The site on this bacterial ribonuclease HI family protein poses a mixed chemical problem. Hydrophobic side chains on its helices and a strand lie beside serines, threonines and basic residues, so a binder must cover a greasy surface without stranding the polar groups around it. All structures and effects described here come from computational prediction, not measurement.

Target sequence: MRVLKIYLDGASSGNPGEAGYGFLIKDEKDNILAGKSGYIGRTTCNVAEYTALILALQEARKFNPDLVEIYTDSQLIVEQISGRYKVNSRSLKALHQKALSLLSDFTSFTVKRIPRSQNKEADKLATSAIKGHRKKVKGEVRDDPHKRR

Starting binder: QDEEEERFDTLLYFILYVLEFIAKKKKEDKEKAVKIFRRILREYKKEEVESVLRIAELIMDEEEKEKFKELMKRAIEEEKKR

The binder, an 82-residue helical miniprotein, meets the target with helices 1 and 3. Every mutation is in the binder, and each mutant is compared with the baseline, the best design up to that point.

## Mutant 1: F8Y, Y13H, I59Q

Binder F8 rests on target T43, Y13 on target R90, and I59 on target I54, with a backbone hydrogen bond to target Q58. With all three more polar, predicted affinity falls. No reliable pose emerges, so the cause cannot be located.

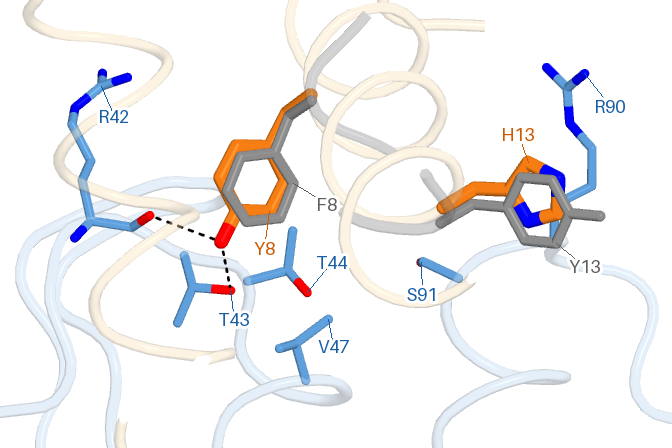
F8Y and Y13H near target T43, T44 and R90, with old side chains gray, new ones orange and target residues blue. The close-ups each come from a single predicted structure, whose polar contacts are dashed; the discussion ignores those that don't recur across predictions.

## Mutant 2: T10D, Y13G

Binder T10 hydrogen-bonds to target R90, which Y13 also leans against. Predicted affinity increases, and this becomes the baseline. D10 forms a salt bridge with the arginine, G13 hardly reaches it, and binder F14 now packs against it. Charge pairing and extra room may both help.

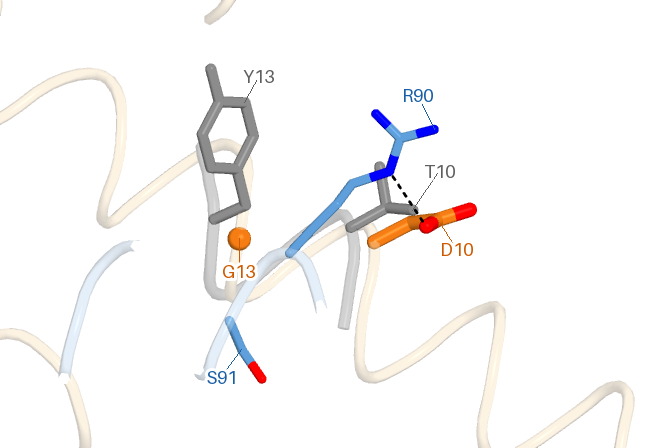
Y13G and T10D beside target R90 and S91.

## Mutant 3: L16M, I59R

Binder L16 covers target A94 and L95, while I59 lies against target I54 and K98. The modelled interaction gets much weaker. There is no trustworthy pose, though an arginine in a hydrophobic patch beside a lysine is a plausible liability.

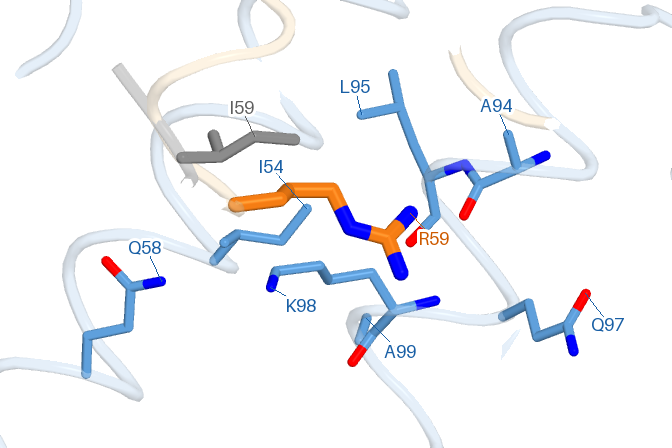
I59R, laid onto the baseline pose, near target I54, Q58, L95 and K98.

## Mutant 4: D9Y, E20T, I59Q

Binder D9 hydrogen-bonds to target S89, S91 and the backbone of R90 and S91. E20 grazes target Q97, and I59 contacts target I54, Q58 and K98. The set is predicted to be tolerated, with no real gain, so the baseline stays. Y9 bonds to the target's N15 backbone, T20 meets target A94, and Q59 bonds to target T51. These contacts may offset the loss of D9's bonds and D10's salt bridge.

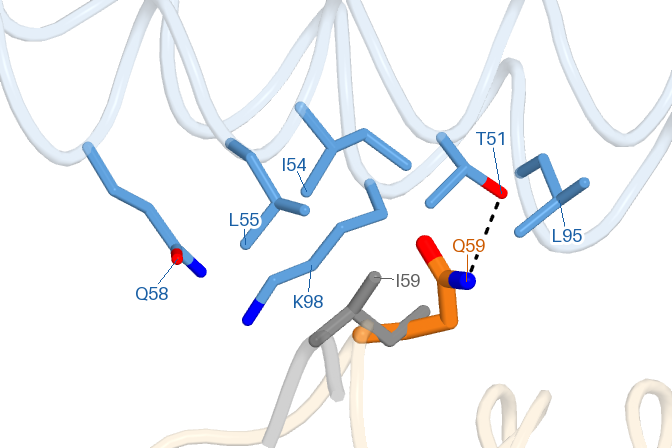
I59Q among target T51, I54, L95 and K98.

## Mutant 5: E4D, F8N, D9Q

Binder E4 pairs with target R42, F8 spans target R42 to T44, and D9 bonds to the target's S89–S91 segment. Predicted affinity decreases. D4 and N8 lose steady contact and Q9 bonds only to target S91, so any of the three could contribute.

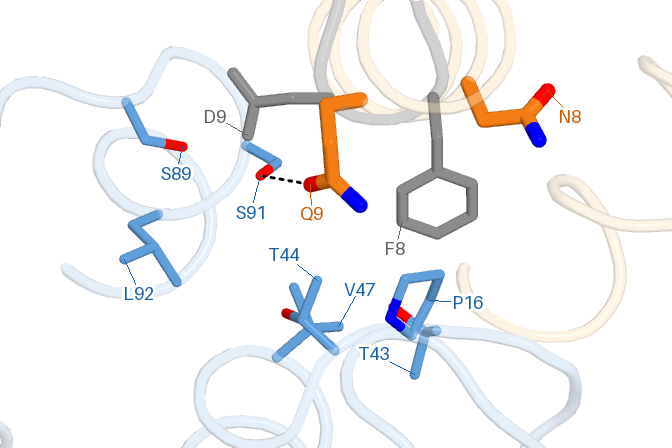
D9Q and F8N near target T43, T44, S89 and S91.

## Mutant 6: E4D, E64Q

Binder E4 and E64 make salt bridges with target R42 and K98, respectively. The modelled interaction gets weaker. Both bridges disappear, presumably because aspartate is too short and glutamine is uncharged.

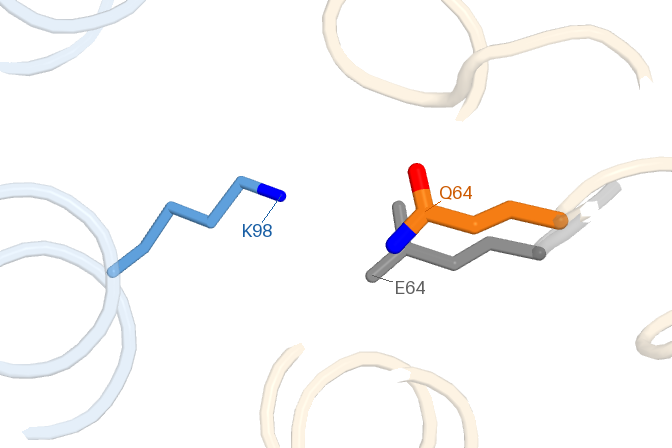
E64Q beside target K98.

## Mutant 7: D10E, G13Y

Binder D10 pairs with target R90, while G13 just brushes target R90 and S91. Enlarging both is predicted to be damaging. E10 keeps the salt bridge and Y13 packs against both residues, but binder D9 loses its bonds to the target backbone and F14 leaves the arginine. The added bulk may keep helix 1 from settling closely.

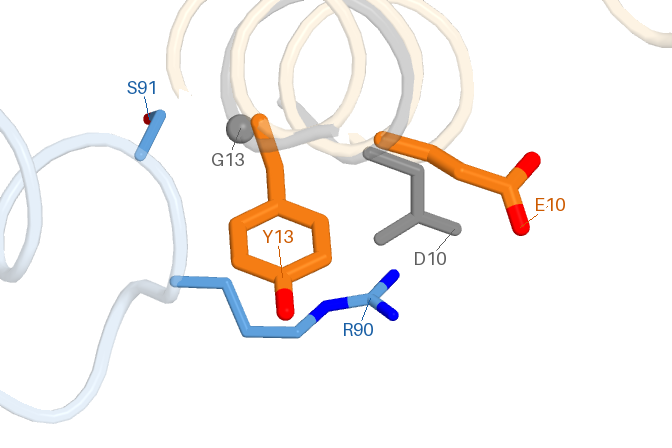
G13Y and D10E beside target R90 and S91.

## Mutant 8: I55V, I59V, D61T

Binder I55 sits on target I40 and T43, I59 contacts target I54, Q58 and K98, and D61 has no steady partner. Predicted affinity rises, and all three are carried forward. V55 keeps its contacts, V59 adds target T51 and L95 and moves its backbone bond to K98, and T61 stays clear. Smaller branched side chains may seat helix 3 more snugly.

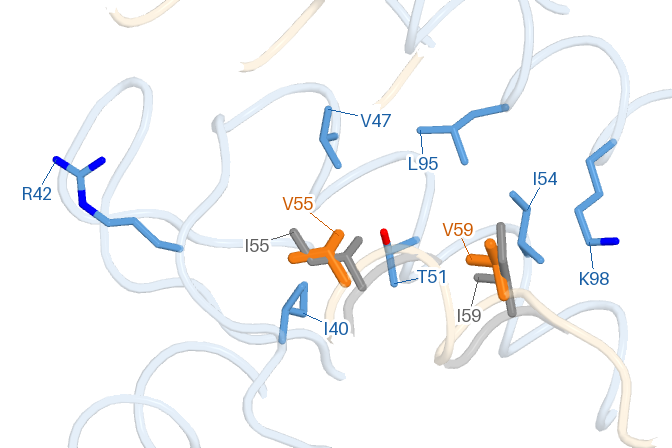
I59V and I55V against target I40, T51, I54, L95 and K98.

## Mutant 9: L12N, E64F

Binder L12 lies over target V47 and S91, and E64 pairs with target K98. Predicted affinity falls sharply. N12 retains only the serine and F64 finds no steady partner, so the likely cost is hydrophobic packing, the salt bridge, or both.

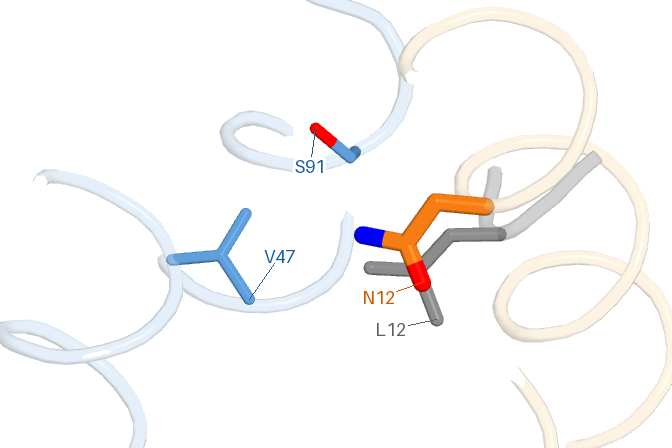
L12N near target V47 and S91.

## Mutant 10: D9T, V59F

Binder D9 bonds to target S89–S91, and V59 nestles among target T51, I54, L95 and K98. This pair is predicted to be severely damaging. T9 scarcely reaches its partners. F59 keeps valine's neighbors, but its backbone bond and binder E64's salt bridge, both to target K98, vanish, perhaps through crowding.

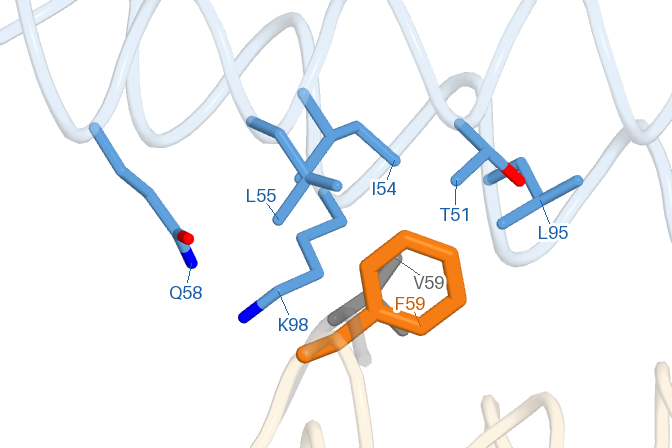
V59F among target T51, I54, L95 and K98.

## Mutant 11: D10S, L12N

Binder D10 pairs with target R90, and L12 covers target V47 and S91. The modelled interaction becomes far weaker. S10 lets go of the arginine and N12 again misses the valine. Both L12N mutants point toward a hydrophobic residue here, though neither isolates it.

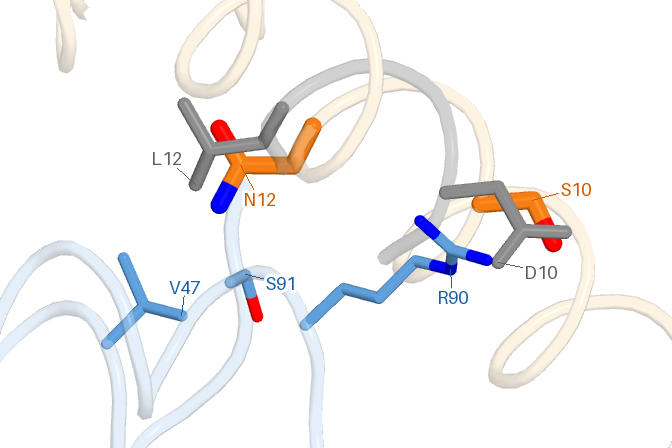
L12N and D10S near target V47, R90 and S91.

## Mutant 12: Q1E, D10N, V55L

Binder Q1 skims target N15, D10 pairs with target R90, and V55 rests on target I40 and T43. Predicted affinity decreases steeply. E1 makes no steady contact, and N10 offers only a neutral hydrogen bond. The new leucine reaches target V47, but binder V59 loses its packing with target L95 and K98, suggesting that helix 3 is nudged aside.

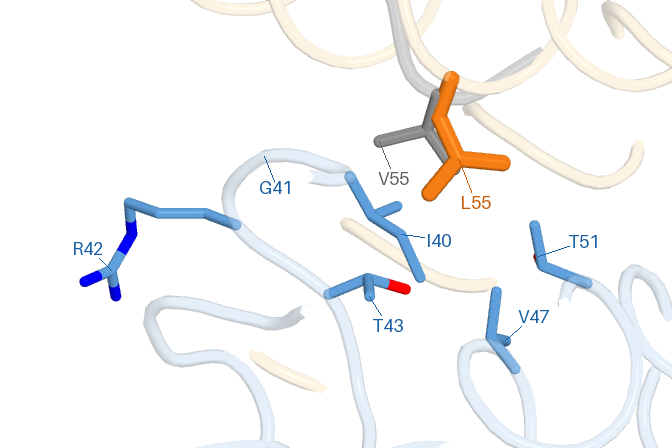
V55L near target I40, T43 and V47.

## Mutant 13: V34L, R38L

Binder V34 and R38 sit in helix 2, without steady target contact. The pair is predicted to be advantageous and joins the baseline. Neither leucine engages the target, so contacts do not explain the gain; a better-stabilized binder fold is one possibility.

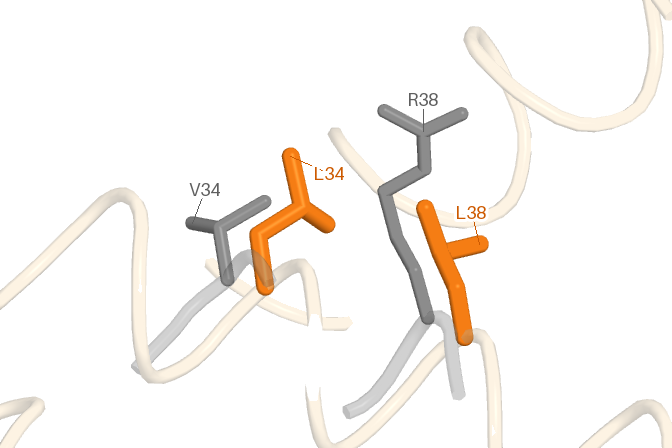
V34L and R38L, with no target residue close enough to be drawn.

## Mutant 14: F14Y, S51A

Binder F14 lies against target R90, and S51 only grazes target R42. Predicted affinity falls. Y14 still packs against the arginine and A51 loses a marginal contact, which leaves the decline largely unexplained.

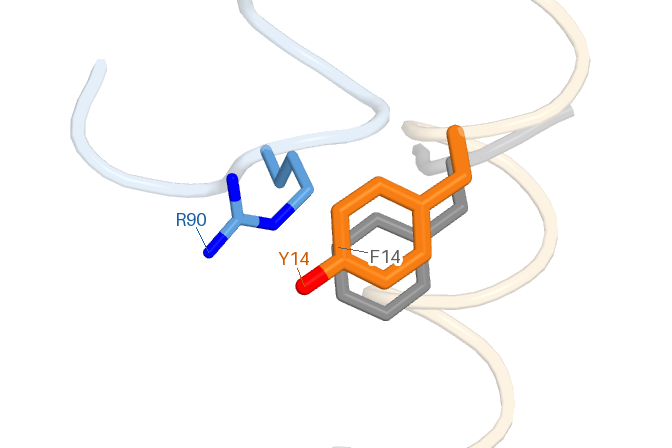
F14Y beside target R90.

## Mutant 15: E5A, F14Y, K30E

Binder E5 touches target N15 and T44, F14 touches target R90, and K30 has no steady partner. The modelled interaction gets markedly weaker. A5 gives up target T44, Y14 keeps its contact, and E30 remains unengaged. Lost packing at position 5 may matter, as may changes within the binder.

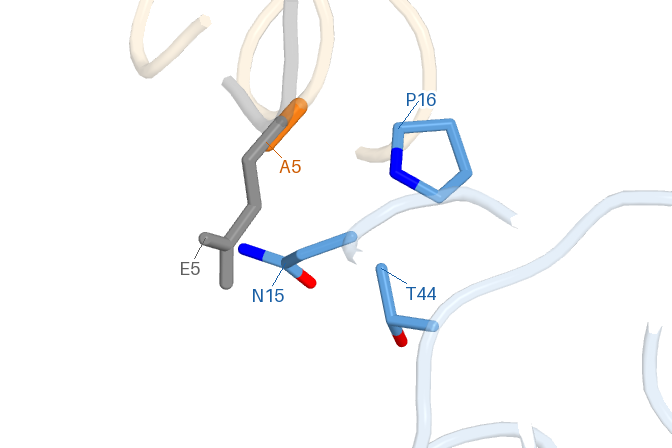
E5A near target N15, P16 and T44.

## Mutant 16: D10Y, R54Y, V59M

Binder D10 pairs with target R90, R54 brushes target I40, and V59 sits among target T51, I54, L95 and K98. Predicted affinity decreases greatly. The pose shifts: Y54 packs against target I40, but Y10 hardly meets the arginine and M59 trades target T51 and I54 for A94. The new packing apparently cannot replace what is lost.

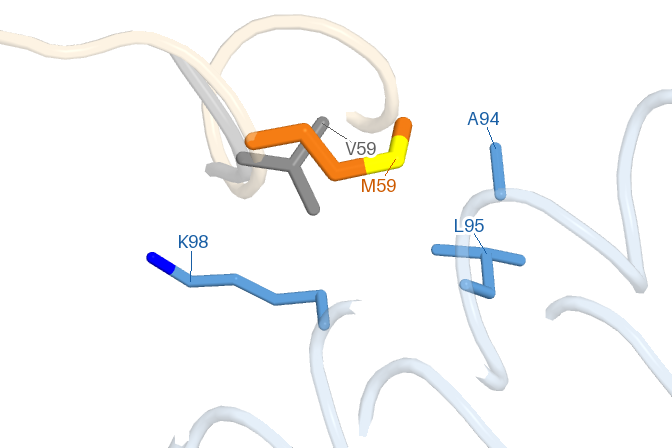
V59M near target A94, L95 and K98, with the old binder laid onto the new pose.

## Mutant 17: D9L, D10T, V55W

The binder's two aspartates hold target S89–S91, and V55 lies on target I40 and G41. These mutations are predicted to be highly damaging. L9 only packs against target T44, and T10 loses steady contact. W55 reaches target V47, T51 and L95, seemingly at the expense of binder V59, which loses target I54 and L95.

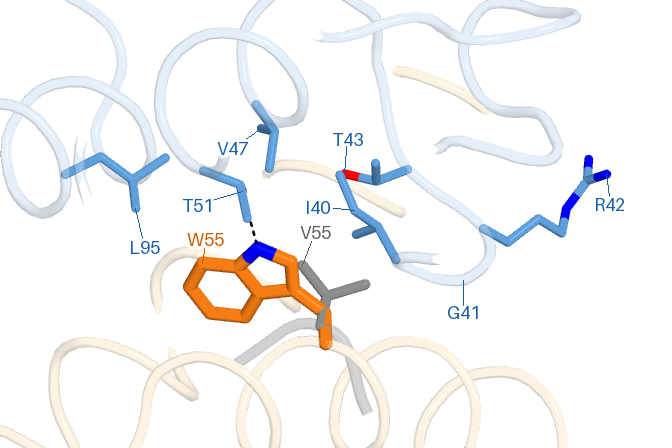
V55W among target I40, V47, T51 and L95.

## Mutant 18: F8L, D9E

Binder F8 covers target P16, T43 and T44, and D9 bonds to target S89–S91. Conservative as both mutations look, predicted affinity falls a long way. L8 keeps only the proline, while E9 bonds to target T44 and S89 and misses the backbone. Shape and reach probably matter as much as chemical class.

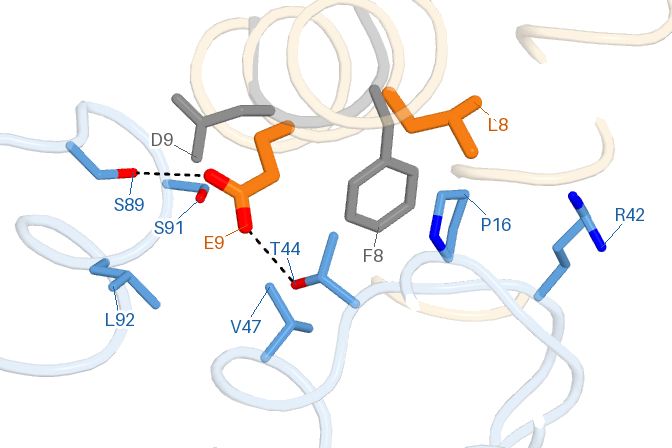
D9E and F8L near target P16, T44, S89 and S91.

## What this target wants

The best design is mutant 13, which carries T10D, Y13G, V34L, R38L, I55V, I59V and D61T. It has a confidently modelled interface and much higher predicted affinity than the start.

Final binder: QDEEEERFDDLLGFILYVLEFIAKKKKEDKEKALKIFLRILREYKKEEVESVLRVAELVMTEEEKEKFKELMKRAIEEEKKR

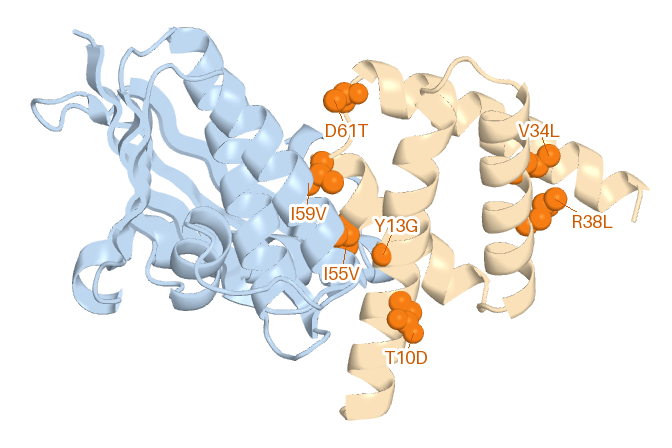
The final complex, with the target pale blue, the binder pale orange and side chains that differ from the start as orange spheres.

The predictions favor hydrophobic packing ringed by well-placed acids, although every mutant combines mutations, so individual preferences remain inferences. On binder helix 1, they favor aromatic F8 over target P16, T43 and T44, L12 on target V47, and L16 on target A94 and L95. On helix 3, compact valines at 55 and 59 flank L58 against target I40, T51, I54 and L95.

Around this core, binder E4 and E64 provide the length and charge to reach target R42 and K98, and E5 lies against target N15 and T44. Target R90 appears best served by binder D10 and F14, with little bulk at 13. Binder D9 suits the target's S89–S91 segment, though tyrosine there is tolerated in one combination.

The predictions argue against shortening or neutralizing the salt-bridging acids, putting small polar residues at 8 or 12, and placing bulky ones at 55 or 59. They also suggest attention to helix 2, where leucines raise predicted affinity without any steady contact with the target.